Engineer: The target is a VOC family protein from Bacteroidota.

Target sequence: MSTRLLPTLSVRRGKEAVDFYKKAFNAFEIMMVADPEGNIVAELAIDEVHFIVADEAPDYGNYSPESLSGTTIRMGLEVDDPDGVAAQAVASGAQEVYPVADQSYGYRLGCIEDPFGHRWEIFKKLQ

Starting binder: SKIYKVTVNVEDEDGIYEITMHLKTDAEDEDEVFEEAKEQIKERAGLFGLSEDIKMTAVNVSEGLVFR

Computed backbone of the complex, before any changes:
Amino acid sequence: MSTRLLPTLSVRRGKEAVDFYKKAFNAFEIMMVADPEGNIVAELAIDEVHFIVADEAPDYGNYSPESLSGTTIRMGLEVDDPDGVAAQAVASGAQEVYPVADQSYGYRLGCIEDPFGHRWEIFKKLQ
Amino acid sequence: SKIYKVTVNVEDEDGIYEITMHLKTDAEDEDEVFEEAKEQIKERAGLFGLSEDIKMTAVNVSEGLVFR
Repeated sequence: MSTRLLPTLSVRRGKEAVDFYKKAFNAFEIMMVADPEGNIVAELAIDEVHFIVADEAPDYGNYSPESLSGTTIRMGLEVDDPDGVAAQAVASGAQEVYPVADQSYGYRLGCIEDPFGHRWEIFKKLQ
Repeated sequence: SKIYKVTVNVEDEDGIYEITMHLKTDAEDEDEVFEEAKEQIKERAGLFGLSEDIKMTAVNVSEGLVFR
């Protein structure tokens, strides 16, 4: 038995966010639950990595970056082609926080901020 | 295998929720696709805070290439 981590990214405009991650990261939408008002919880996969996207629920203390004017977590995404992945994310609506470049600590790494305020460090190991 | 977009309604005390599942399967019959989708939804039910005994009503099955 092994431990796995399954993050839930709180957003505003959950359905739009799911569409963004599908476009930006080629995420596969496994399952989406929607209430009658259109609020969603969705499970997505980028290859074998799973995460949840959910409309924020302030009544339960679950706030989006848009509500907080910031974020408390950065999502590290290790990929074969960080240049290509970051470029696709920006073409899909993300903003470049800093460009993909070789860093002194042995990674090729950049950072984008998605339209919902979550930040993604996109990287590979230099070898 | 093919990817199907399966839509179901789920009812509880507070209302009707819509579930969409994207299912990769070798099933070719829509009834088999629905049954496999229901099994997968039940398997994930706890993750989404749903009862394992949820009542599911099939709404739609379509072969989906729409989500890229």

Analyst: All structures and binding effects here come from computation, not measurement.

Engineer: Is H22F with L47G a neutral change to the binder?

Analyst: No, it's predicted to be detrimental. On the binder's second strand, F22 still touches target F28 and E29 and pairs with I30, but loses histidine's hydrogen bond to the E29 backbone. In the helix, G47 gives up leucine's contact with target L6. Either loss could matter.

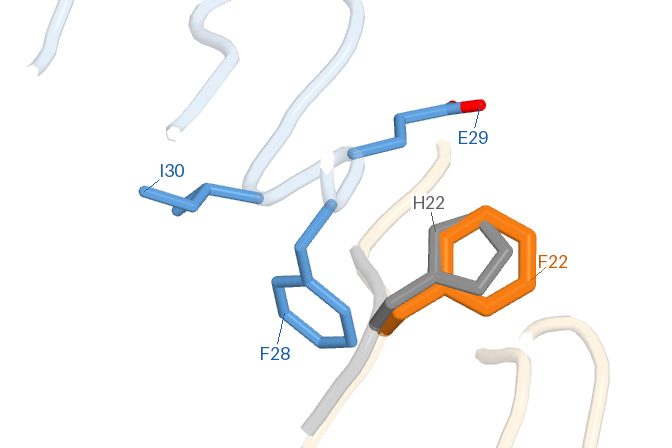
H22F beside target F28, E29 and I30, with the old side chain gray, the new one orange and target residues blue. The close-ups each come from a single predicted structure, whose polar contacts are dashed; the discussion ignores those that don't recur across predictions.

Engineer: Are T20E and F48I likely to make the binder stickier?

Analyst: No, likely far less sticky, and no reliable complex emerges. The parent's T20 pairs with target M32 through its backbone, while helix residue F48 spreads across target M31, V33, V41, A42 and E43. Isoleucine may be too small for that patch, though T20E could contribute.

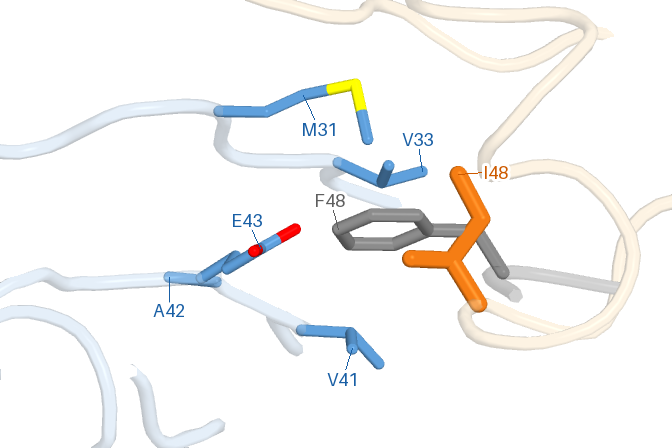
F48I with target M31, V33, V41, A42 and E43.

Engineer: Should I prioritize R44Y with F48V?

Analyst: No, predicted binding falls sharply, leaving the placement uncertain. The parent's helix residue R44 lies against target M31 and forms a salt bridge with E43. Tyrosine lacks that charge, and valine shrinks position 48 further.

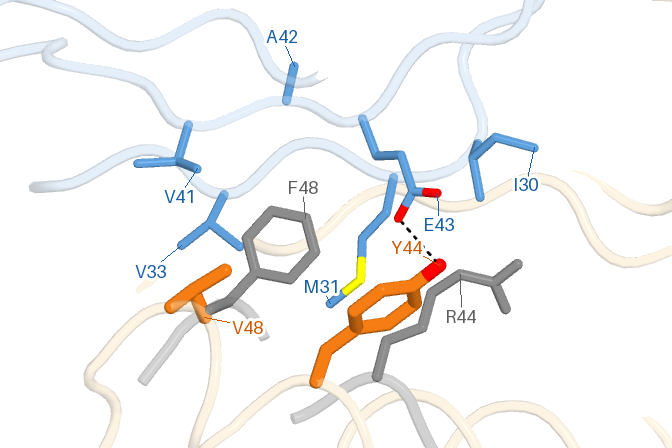
F48V and R44Y with target I30, M31, V33, V41, A42 and E43.

Engineer: Is I16K with M21L neutral for binding?

Analyst: No, it's predicted to be beneficial, so this becomes the parent. On the second strand, L21 keeps methionine's contact with target M31. I16 grazed target P36, K16 also brushes D35, and binder Y17 gains contact with target V33. Leucine's lower flexibility or lysine's charge near D35 might help, but this step can't separate them.

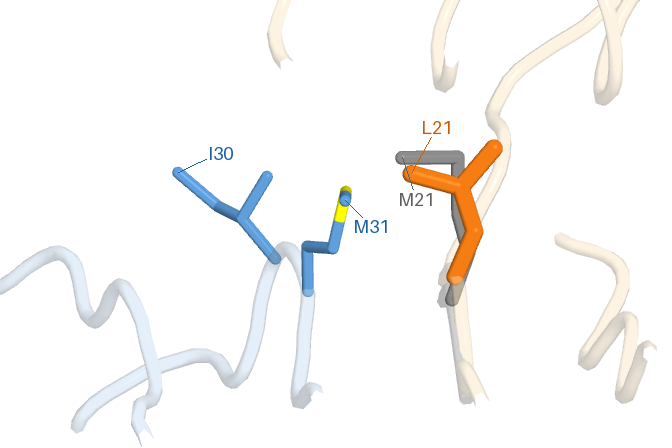
M21L with target I30 and M31.

Engineer: Would L50M and F67M make it stickier?

Analyst: No, likely unchanged, so the parent stays. Both sit in binder loops. M50 settles against target V33, which leucine only skimmed, while M67 loses phenylalanine's contact with target F28. The effects may cancel, or both may be minor.

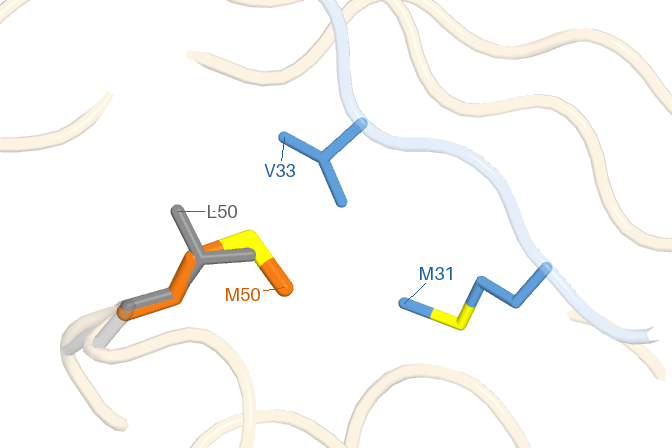
L50M with target M31 and V33.

Engineer: Should I prioritize E13P with T20I?

Analyst: No particular reason; predicted binding is about the same, and neither is kept. Loop position 13 has no lasting target contact either way. I20 retains the hydrogen bond to target M32, which needs only the backbone.

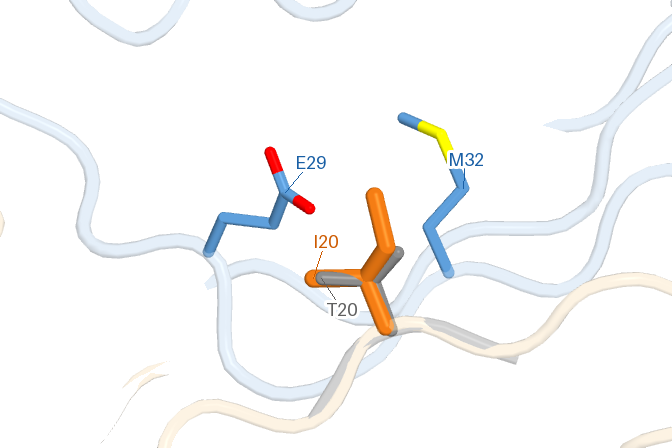
T20I with target E29 and M32.

Engineer: Is R44A with L47V a neutral change?

Analyst: No, it's predicted to be very detrimental. A44 still touches target M31, but the salt bridge to E43 is gone. V47 only grazes target L6 and I52, whereas leucine rested against L6. Both shorter side chains plausibly cost something.

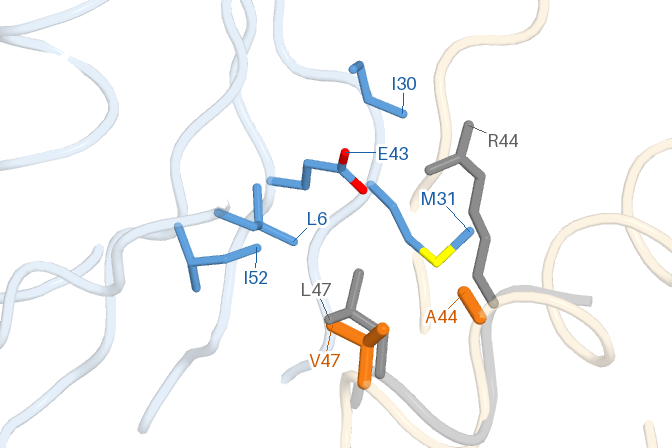
R44A and L47V with target L6, I30, M31, E43 and I52.

Engineer: Are E18Q and R44F likely to add stickiness?

Analyst: No, likely far less sticky, with no dependable bound arrangement. Glutamine should be able to keep E18's backbone bond to target A34. I suspect F44 more, since it can't pair with target E43.

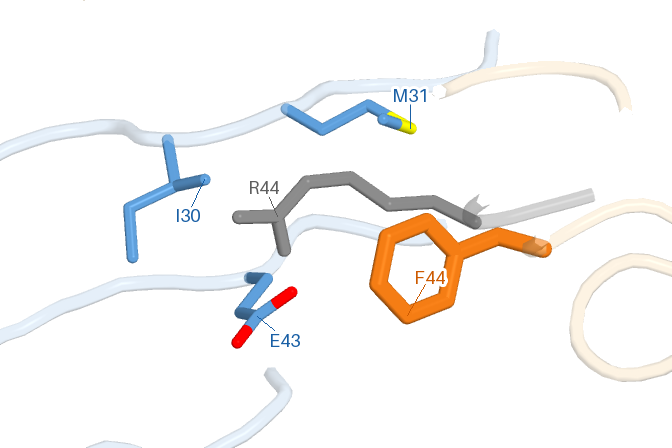
R44F with target I30, M31 and E43.

Engineer: Should R44H with F67T be a priority?

Analyst: No, predicted binding falls. H44 keeps contact with target M31 and hydrogen-bonds to E43, while T67 loses target F28. The drop is milder than with the earlier replacements of R44, perhaps because a hydrogen bond partly substitutes for the salt bridge.

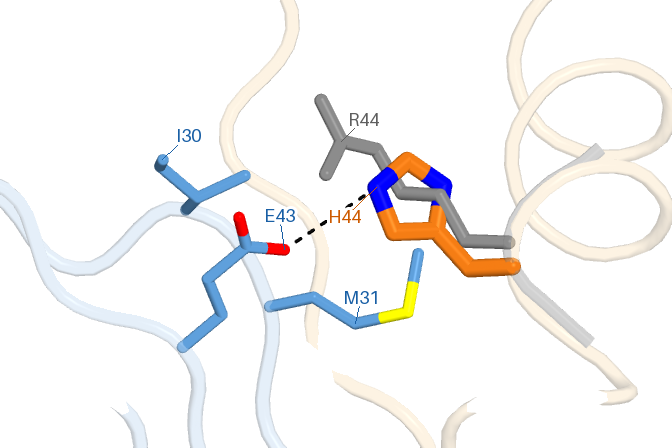
R44H with target I30, M31 and E43.

Engineer: Is I19R with F67M neutral?

Analyst: No, it's predicted to be very detrimental, and the binder finds no convincing position. The parent's I19, on the second strand, nestles against target M31 and V33. F67M was tolerated alongside L50M, so the likelier cause is a long, charged arginine on that hydrophobic patch.

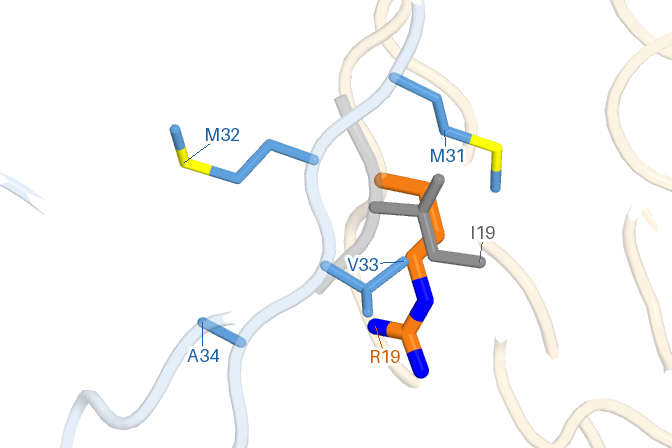
I19R with target M31, M32, V33 and A34.

Engineer: Would I19V and G46P make the binder stickier?

Analyst: Yes, likely stickier, and both carry forward. V19 still meets target M31 and V33, and its branched, nonpolar side chain suits a strand. Helix position 46 has no stable target contact before or after, and binder F67 loses target F28. These contacts don't explain the gain.

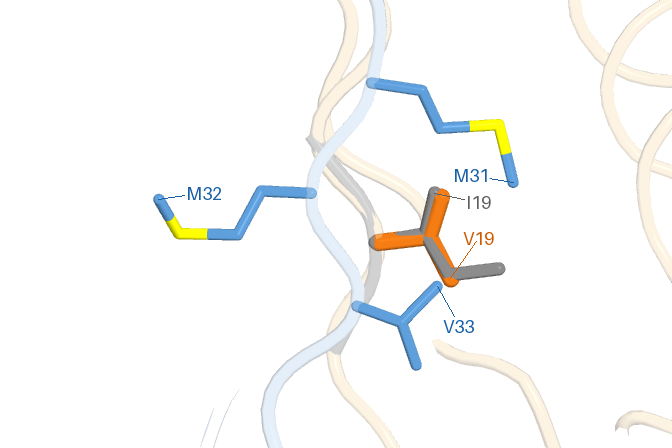
I19V with target M31, M32 and V33.

Engineer: Should I prioritize V19D with R44N?

Analyst: No, predicted binding drops steeply, with no trustworthy complex. Aspartate puts a charge where valine met target M31 and V33, and asparagine can't form a salt bridge with target E43. Either could be enough.

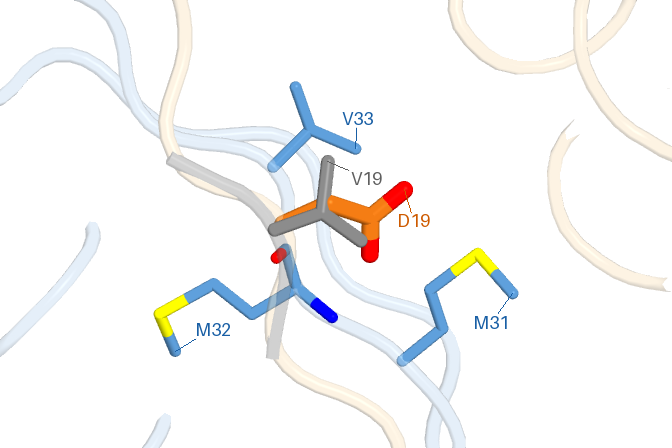
V19D with target M31, M32 and V33.

Engineer: Does I3L with R44Y leave binding as it is?

Analyst: No, it's predicted to be very detrimental. On the first strand, L3 still touches target F28. Y44 keeps target M31 but loses the E43 salt bridge. Binder Q40 gains target M31 while I41 loses it, and binder F48 loses target E43, suggesting that tyrosine disturbs the helix's fit.

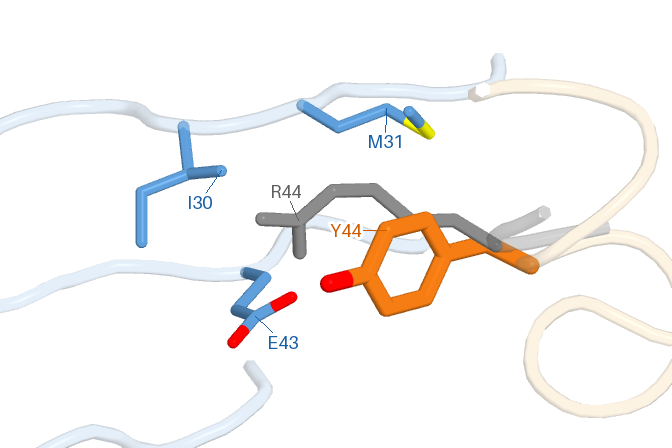
R44Y with target I30, M31 and E43.

Engineer: Are E18D and L47I likely to make it stickier?

Analyst: No, likely unchanged, so the parent stands. D18 preserves the backbone bond to target A34, and I47 touches target L6 and I52, as leucine does in this parent. Both edits conserve the chemistry.

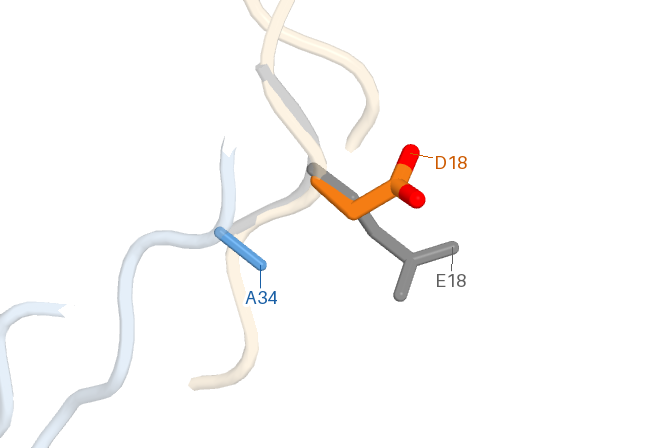
E18D with target A34.

Engineer: Is R44Y with L50V worth prioritizing?

Analyst: No, predicted binding falls a long way. Y44 again keeps target M31 without the salt bridge, while binder I41 loses M31 and F48 loses target E43. V50 only skims target V33, where leucine now sits snugly, and binder Y17 loses target A34. The recurring losses point toward R44Y.

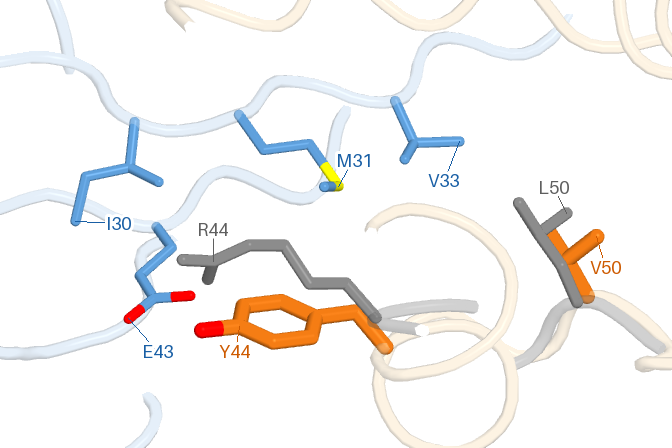
R44Y and L50V with target I30, M31, V33 and E43.

Engineer: Is T20I with L65G a neutral change?

Analyst: No, it's predicted to be beneficial, and both are kept. I20 holds the same backbone bond to target M32, and loop position 65 makes no persistent target contact either way. T20I made little difference alongside E13P on an earlier parent, so L65G may contribute, but the contacts don't show how.

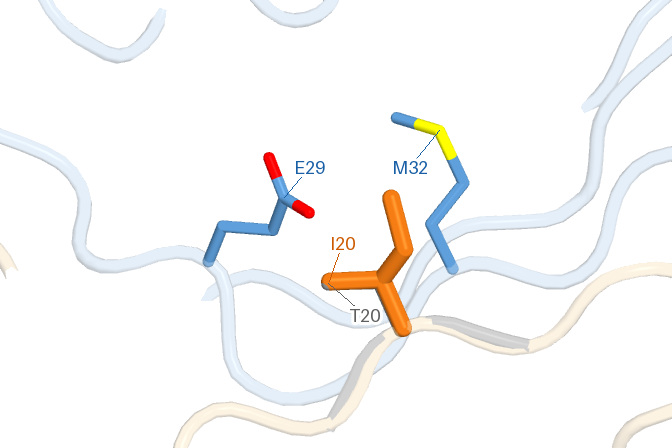
T20I with target E29 and M32.

Engineer: Which design is best overall?

Analyst: That one, carrying I16K, I19V, T20I, M21L, G46P and L65G. It's predicted to bind far better than the start, with a confidently modelled interface.

Final binder: SKIYKVTVNVEDEDGKYEVILHLKTDAEDEDEVFEEAKEQIKERAPLFGLSEDIKMTAVNVSEGGVFR

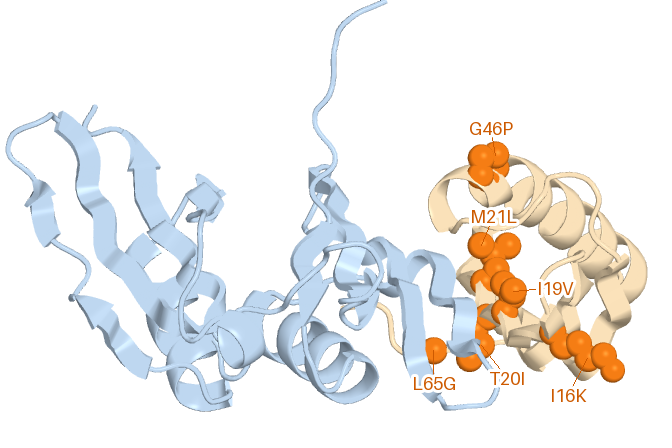
The final complex, with the target pale blue, the binder pale orange and side chains that differ from the start as orange spheres.

Engineer: What does this target want from a binder?

Analyst: The predictions favor a strand laid alongside the target's, with binder positions 18, 20 and 22 making backbone hydrogen bonds to target A34, M32 and I30. Histidine at 22 adds a bond to target E29's backbone.

They also favor hydrophobic cover over target M31 and V33: a branched nonpolar residue at binder position 19, leucine at 21 and the large ring of F48, supported by Y17, I41 and L50. At the edges, binder I3 meets target F28, and leucine or isoleucine at 47 meets target L6. Arginine at 44 is favored for touching target M31 while pairing with E43.

Avoid replacing R44, putting charge at 19, shrinking F48 or shortening L47. Every design with such an edit is predicted to bind worse, though edits always come in pairs, so individual blame remains an inference.